# Refining a minibinder against a Listeria YozE protein

The starting design is a 92-residue minibinder that rests its first and third helices on a largely helical face of the YozE SAM-like domain-containing protein from Listeria weihenstephanensis. All structures and binding outcomes here are predictions drawn from a modelled interface, with nothing measured.

Target sequence: MFQFVLEFLTAFIDVAPFGDSKEKRAKRMVVKLSKESWFASYYDQPAYKTVLYHDKTMRDKLSSYKFVNNLYQKENCRRDFLAYWDEIASH

Starting design: SLTPEEREAARNARLDALFDALVSAPSGEDPELAISQFKEIVDIVKTQPMTPKKRAEVIEMMKDMVDAYADQDEDGQALAAEFAAELKQVLN

Here is the predicted structure of the unmutated complex.
Amino acid sequence: MFQFVLEFLTAFIDVAPFGDSKEKRAKRMVVKLSKESWFASYYDQPAYKTVLYHDKTMRDKLSSYKFVNNLYQKENCRRDFLAYWDEIASH
Amino acid sequence: SLTPEEREAARNARLDALFDALVSAPSGEDPELAISQFKEIVDIVKTQPMTPKKRAEVIEMMKDMVDAYADQDEDGQALAAEFAAELKQVLN
């Protein structure tokens, strides 16, 4: 049975239950950060992209405006973030 | 003409745009724009209907932004003080 049209139309409205705004925010931050070469060089690698979508800690980090602001403003935060991303992508 | 759901989505999209701009803004480059953007967030929280869950989420994001700027250089700390002063309008 095809219900894709109904599900697609109802999913267009941002009225989802608890938690969805964090996932949407993290996705927006990934799009925004992908304009930075240091982020894109990791994200464009399939193993790194895959773990980003499945790791709860990465979602929590990337849904935090404070954390993402630190990535823009502080080189040591970028370094630590990339080291963590390297760690989870190696598993 | 907009449904209540469409008005809520537009509000959320505007909030997202304001927070996204603040998250990447260099703190010393355009402080007047940053203050204006934060004031607009405060105005939305004061004047537009939203669920208690959404209101709490927006206020938490505003607090996170104040904390982020407070952890920067002198220009960022000055903005954090301005943001904190504006935030008081919606905390009580």

On the binder's first helix, Asp16 and Asp20 form salt bridges with target Arg28, Phe19 lies against target Tyr65, and Val23 nestles among target Lys32, Tyr65, Val68 and Asn69. The third helix runs from Glu57, beside target Ser21, to Asp71, paired with target Lys74. Along the way, its Met61 and Met65 also meet target Tyr65. In the following loop, binder Gln72 hydrogen bonds to target Asn69.

Each candidate is made from the best binder so far, the incumbent, and compared with it. Residues belong to the binder unless marked as the target's.

## 1. Ser24 to Thr

Changing Ser24 to Thr in the first helix leaves the ranking about the same, so the starting design stays. Serine hydrogen bonds to target Lys32 and touches target Tyr72. Threonine, with its extra methyl group, rests against both but loses the hydrogen bond. The trade brings no evident benefit.

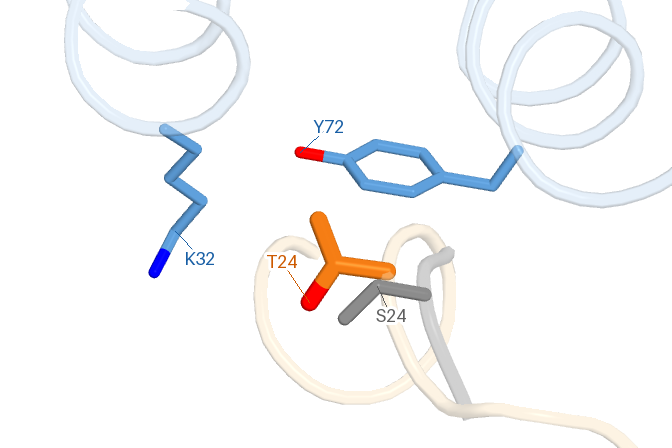
Ser24 to Thr beside target Lys32 and Tyr72, with the old side chain gray, the new one orange and target residues blue. Throughout, dashed lines are the polar contacts of just the one model drawn; the description keeps to bonds found in a majority of the models.

## 2. Val23 to Ile

With Val23 changed to Ile, the candidate ranks worse. Valine sits closely surrounded by target side chains, and its backbone hydrogen bonds to target Asn69. Isoleucine may be too large for this niche, but the complex cannot be modelled reliably, so its contacts are unknown.

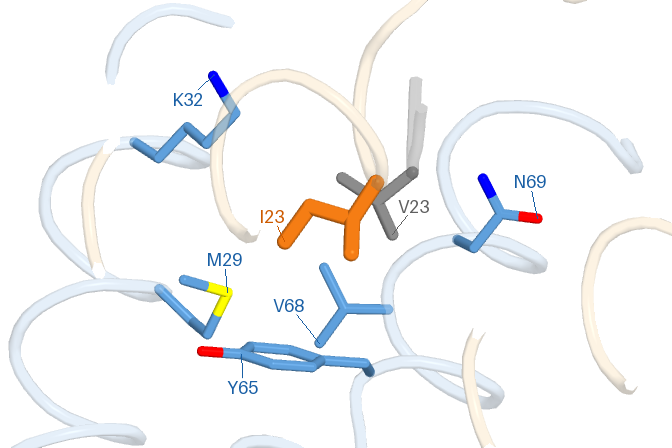
Val23 to Ile among target Met29, Lys32, Tyr65, Val68 and Asn69.

## 3. Val23 to Tyr

Changing Val23 to Tyr is predicted to impair binding severely. Again, no trustworthy placement emerges. A larger penalty for the larger side chain is consistent with limited room where valine meets the target.

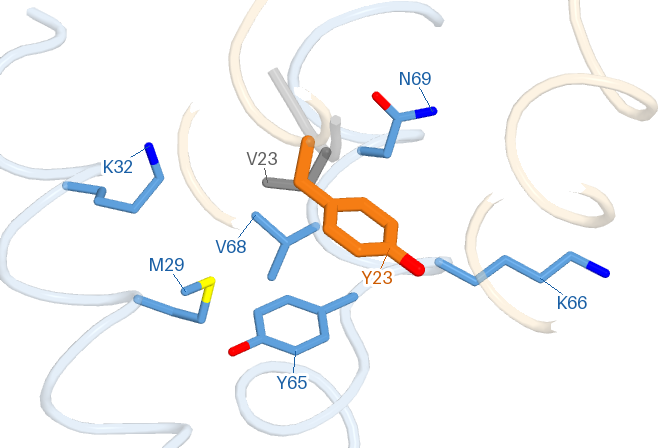
Val23 to Tyr with target Met29, Lys32, Tyr65, Lys66, Val68 and Asn69.

## 4. Asp67 to Glu

In the third helix, Asp67 to Glu has an essentially neutral predicted effect and is not kept. Aspartate touches target Lys66, and the longer glutamate adds a salt bridge to it. Such pairs cost water contacts and flexibility, which may cancel the attraction here.

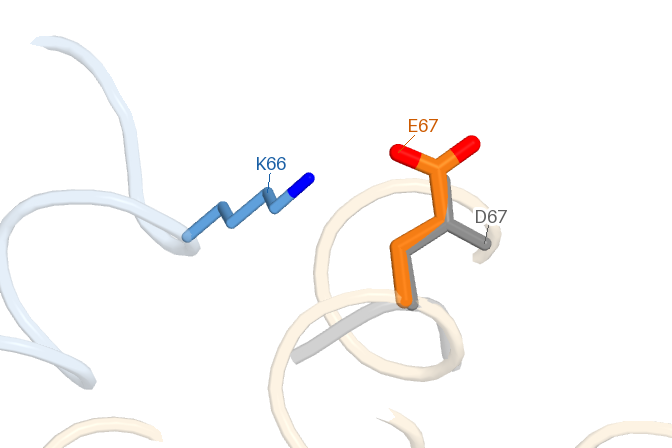
Asp67 to Glu next to target Lys66.

## 5. Asp71 to Tyr

The modelled interaction gets weaker when Asp71 changes to Tyr. The ring leans on target Lys66, and the backbone still hydrogen bonds to target Lys74, but the salt bridge to that lysine disappears. Neither the new packing nor a new bridge from Asp67 to target Lys66 appears to compensate.

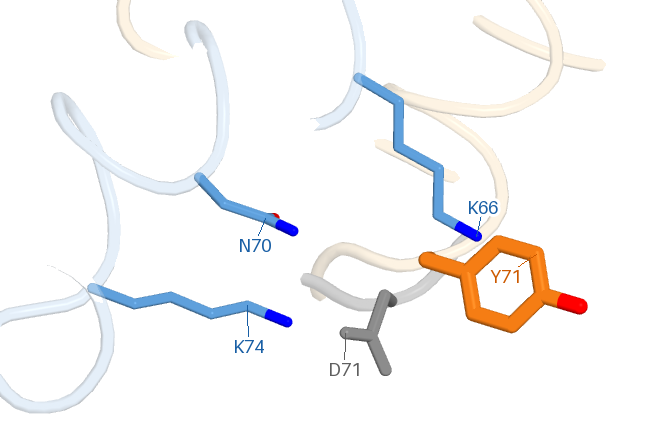
Asp71 to Tyr near target Lys66, Asn70 and Lys74.

## 6. Ala25 to Thr

Ala25 to Thr, in the loop after the first helix, ranks about level with the incumbent, which stays. Either residue hydrogen bonds to target Gln73 through its backbone, probably explaining why the side chain matters little.

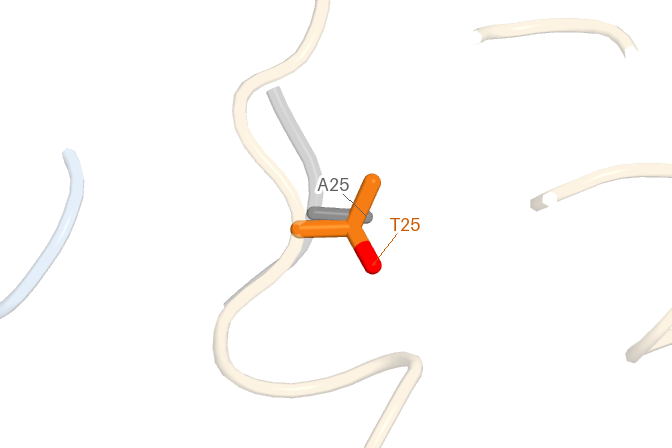
Ala25 to Thr, with no target residue near enough to be drawn.

## 7. Glu57 to Ala

Trimming Glu57 to Ala makes little difference to predicted binding and is not adopted. The hydrogen bond to target Ser21 goes, leaving only a faint contact with target Asp20. Glutamate seems to contribute little overall at this third-helix position.

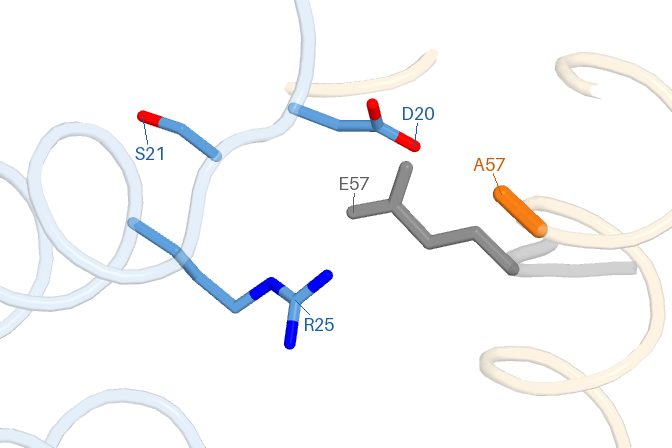
Glu57 to Ala alongside target Asp20, Ser21 and Arg25.

## 8. Met61 to Gln

Changing Met61 to Gln is predicted to improve binding, and this candidate becomes the incumbent. Like methionine, glutamine lies against target Arg25 and Tyr65, while nearby Asp64 gains a hydrogen bond to the backbone of target Tyr65. Glutamine offers similar reach with a polar amide tip, which may better suit a site bordered by a charged group and a hydroxyl.

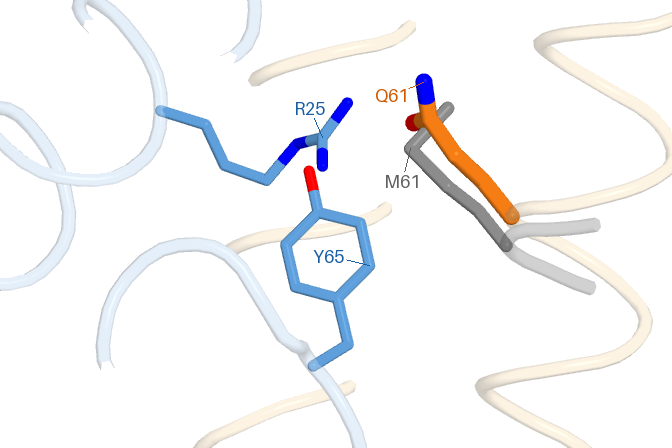
Met61 to Gln beside target Arg25 and Tyr65.

## 9. Lys54 to Tyr

The predicted effect of Lys54 to Tyr is positive, so it joins Gln61 in the incumbent. Neither residue at this third-helix position holds a consistent contact with the target. Elsewhere, Glu60 gains a salt bridge to target Arg25, and Lys53 eases off target Phe18. Removing a positive charge near a basic surface may help, but direct contacts do not explain the result.

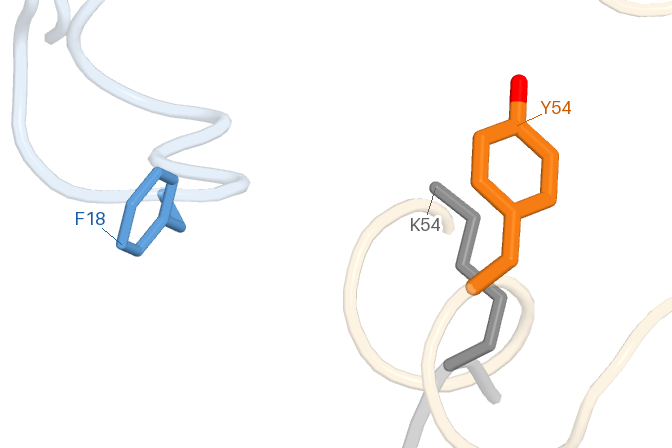
Lys54 to Tyr, shown with target Phe18.

## 10. Gln61 to Lys

Gln61 to Lys makes the modelled interaction much weaker. In the incumbent, glutamine hydrogen bonds to target Tyr65. Lysine loses that bond and, although it pairs with target Asp20, brings its positive charge close to target Arg25. The bridge from Glu60 to that arginine also goes, as does the bond from Asp64 to the backbone of target Tyr65. Repulsion and lost polar contacts plausibly outweigh the new pair.

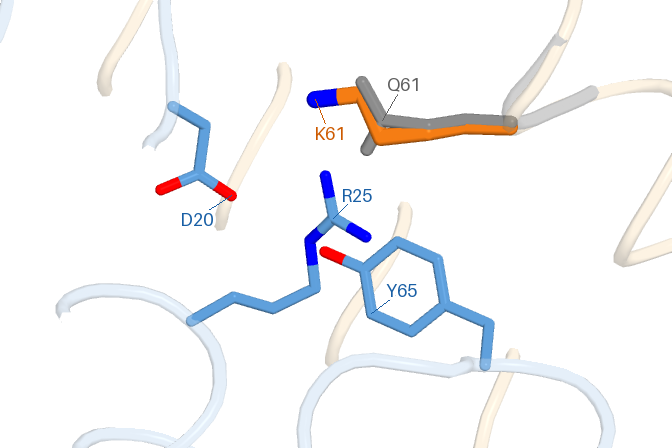
Gln61 to Lys near target Asp20, Arg25 and Tyr65, with the old binder overlaid on the new pose.

## 11. Phe19 to Leu and Asp20 to Glu

Combining Phe19 to Leu with Asp20 to Glu in the first helix gives a candidate that ranks far worse. Leucine still meets target Tyr65, though without an aromatic face. Glutamate keeps the bridge to target Arg28, but its packing moves from target Lys32 to target Met29. Contacts also drop away along the third helix. Either change, or both, could be responsible.

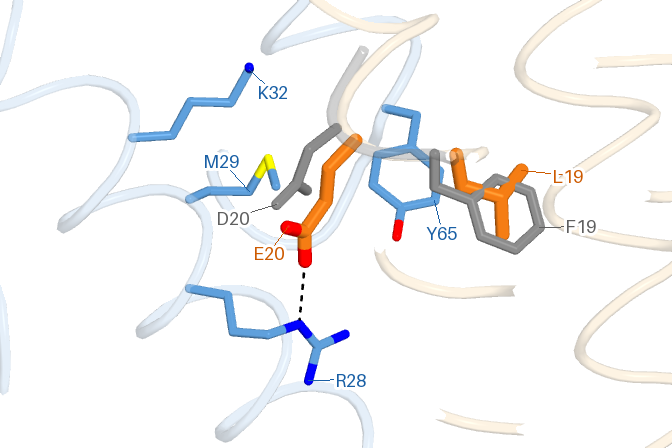
Phe19 to Leu and Asp20 to Glu with target Arg28, Met29, Lys32 and Tyr65.

## 12. Asp71 to Glu

Lengthening Asp71 to Glu has a negative predicted effect. Glutamate retains the bridge to target Lys74 and adds another to target Lys66. However, Asp64 loses its packing against target Tyr65 and its bond to the backbone of target Lys66, and Glu60 parts from target Arg25. Together with the tyrosine result, this suggests that a short acid fits best.

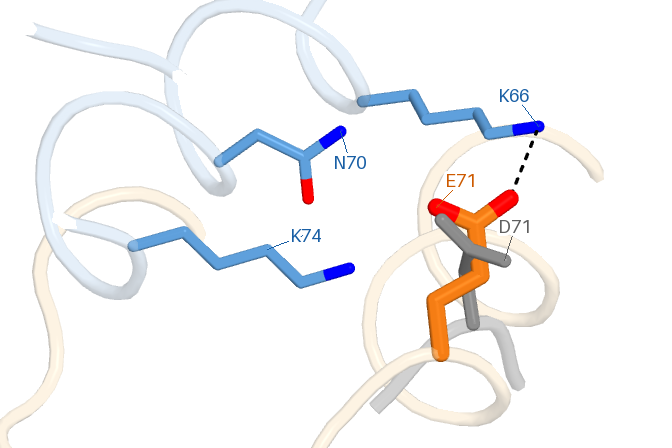
Asp71 to Glu beside target Lys66, Asn70 and Lys74.

## 13. Gln72 to Glu

Gln72 to Glu is predicted to impair binding greatly. The incumbent's loop glutamine hydrogen bonds to target Asn69 and Asn70 and rests on target Gln73. With glutamate, the binder sits differently, and the residue instead meets target Lys66 and the backbone of target Tyr65. An amide both donates and accepts hydrogen bonds, whereas a carboxylate only accepts, which may unsettle the original arrangement.

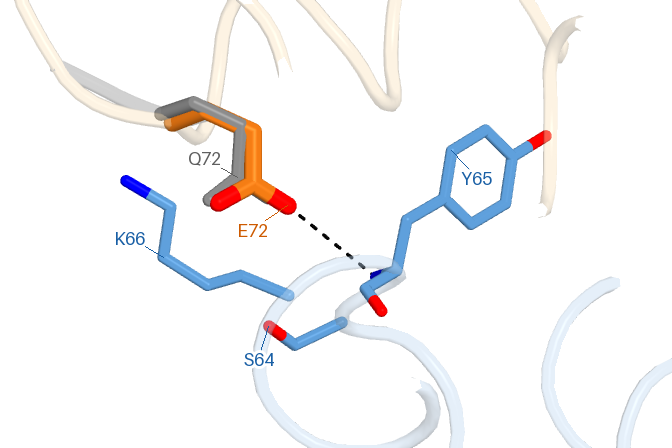
Gln72 to Glu near target Ser64, Tyr65 and Lys66, with the old binder overlaid on the new pose.

## 14. Gln72 to Tyr

The candidate changing Gln72 to Tyr ranks far worse. Tyrosine still bonds to target Asn69 and touches target Gln73, but the bond to target Asn70 is missing, as are those from Asp64 to the target backbone. Both replacements for Gln72 lose the link to target Asn70, suggesting that glutamine's size and amide chemistry matter together.

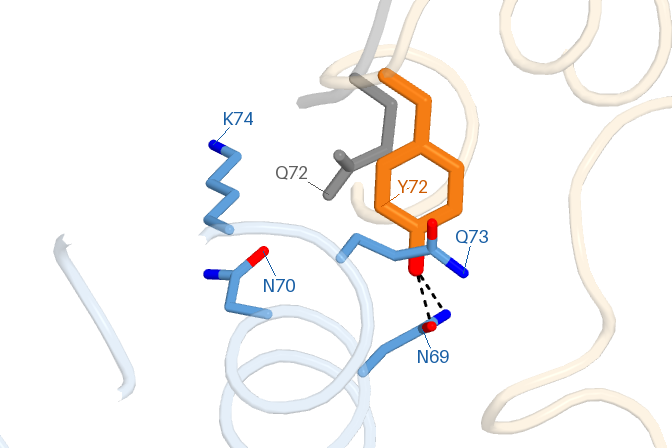
Gln72 to Tyr among target Asn69, Asn70, Gln73 and Lys74.

## 15. Ala25 to Thr and Gln61 to Met

When Ala25 to Thr accompanies Gln61 to Met, the modelled interaction gets far weaker. Thr25 preserves the backbone bond to target Gln73. Methionine keeps the packing at position 61, but the hydrogen bonds from this position and from Asp64 to target Tyr65 vanish. Candidates 6 and 8 point to methionine as the likelier cause, although they tested these positions in an earlier background.

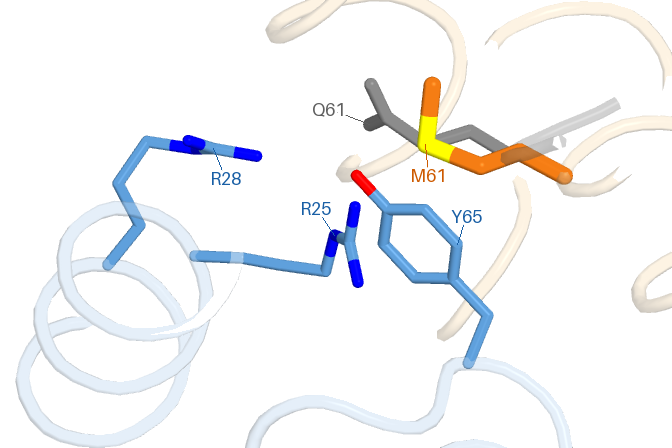
Gln61 to Met with target Arg25, Arg28 and Tyr65.

## 16. Ala68 to Ser

For Ala68 to Ser, in the third helix, the predicted effect is negative. Alanine fits against target Lys66 and Asn69. Serine adds hydrogen bonds to target Asn69, target Asn70 and the backbone of target Lys66, yet the binder shifts and Gln61 loses its bond to target Tyr65. Satisfying the new hydroxyl may come at the expense of the wider fit.

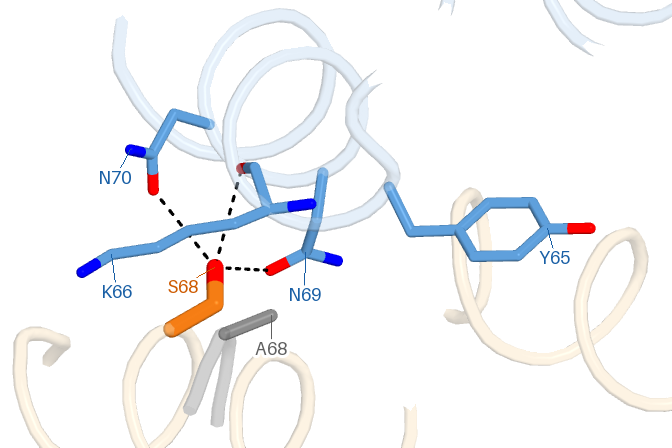
Ala68 to Ser beside target Tyr65, Lys66, Asn69 and Asn70.

## 17. Glu57 to Asp and Asp67 to Asn

With Glu57 changed to Asp and Asp67 to Asn, the modelled interaction gets stronger, and both enter the incumbent. Glu57 was only grazing target Ser21. The shorter aspartate hydrogen bonds to it and forms a salt bridge with target Arg25, which Glu60 relinquishes. Position 67 just brushes target Lys66 before and after. The visible gains are at position 57, but neither change is tested alone, so the credit belongs to the pair.

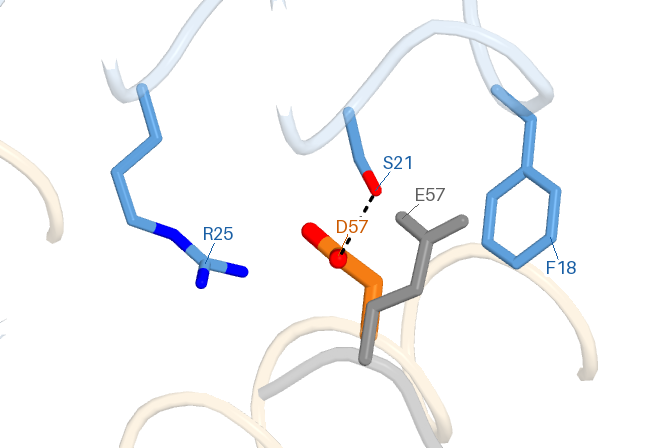
Glu57 to Asp near target Phe18, Ser21 and Arg25.

## 18. Ser24 to Thr

Applied to the current incumbent, Ser24 to Thr ranks worse. As in candidate 1, threonine exchanges the hydrogen bond to target Lys32 for packing and stays against target Tyr72. The contacts do not show why the trade now carries a cost, but a change that is neutral in one background need not be so in another.

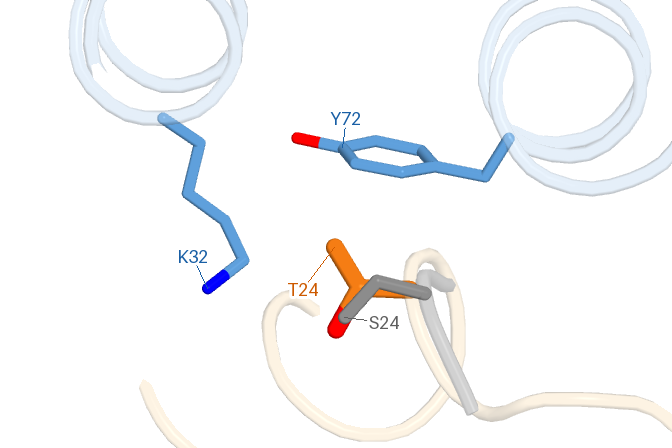
Ser24 to Thr alongside target Lys32 and Tyr72.

## 19. Lys53 to Arg and Asn67 to Gln

Lys53 to Arg together with Asn67 to Gln leaves predicted binding about unchanged, and the incumbent stands. Position 53 swaps a glancing contact with target Phe18 for one with target Ile13, while position 67 still skims target Lys66. Both seem peripheral enough to tolerate similar side chains.

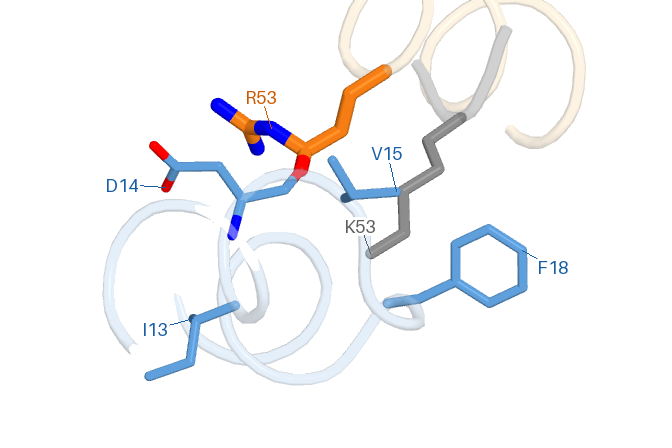
Lys53 to Arg with target Ile13, Asp14, Val15 and Phe18.

## The resulting design

The best design overall is candidate 17, carrying Lys54 to Tyr, Glu57 to Asp, Met61 to Gln and Asp67 to Asn. It ranks far better than the start, and its interface is predicted with confidence.

Final sequence: SLTPEEREAARNARLDALFDALVSAPSGEDPELAISQFKEIVDIVKTQPMTPKYRADVIEQMKDMVNAYADQDEDGQALAAEFAAELKQVLN

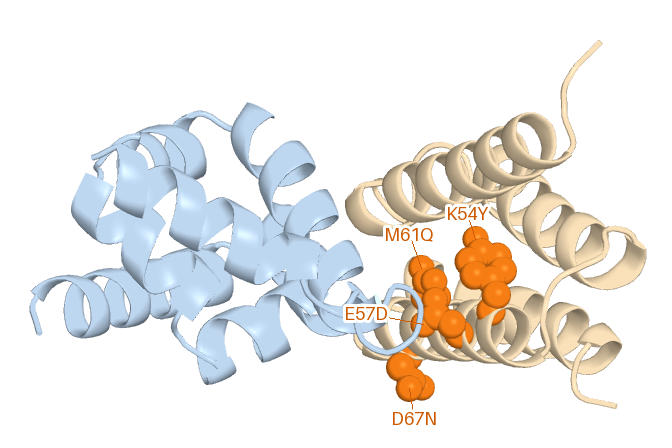
The whole final complex, with the target pale blue, the binder pale orange and side chains that differ from the start as orange spheres.

## What this target wants from a binder

The predictions favor a closely fitted nonpolar center. Phe19, Val23 and Met65 gather around target Tyr65, and the small Ala68 lies against target Lys66 and Asn69. Around this center they favor short acids facing the target's positive charges: Asp16 and Asp20 at target Arg28, Asp57 at target Arg25, and Asp71 at target Lys74.

Hydrogen bonds complete the modelled interface. Glutamine is preferred at position 61, for target Tyr65, and at position 72, for target Asn69 and Asn70. Ser24 bonds to target Lys32, and Asp64 to the target backbone. At the margins, tyrosine is favored over lysine at position 54 for unclear reasons, and position 67 accepts several polar residues.

The predictions argue against enlarging Val23 or Asp71, putting lysine or methionine at position 61, replacing Gln72 with an acid or an aromatic ring, and combining Leu19 with Glu20. They also disfavor extra polar contacts, such as those of Ser68 or Glu71, that come with the loss of established ones elsewhere.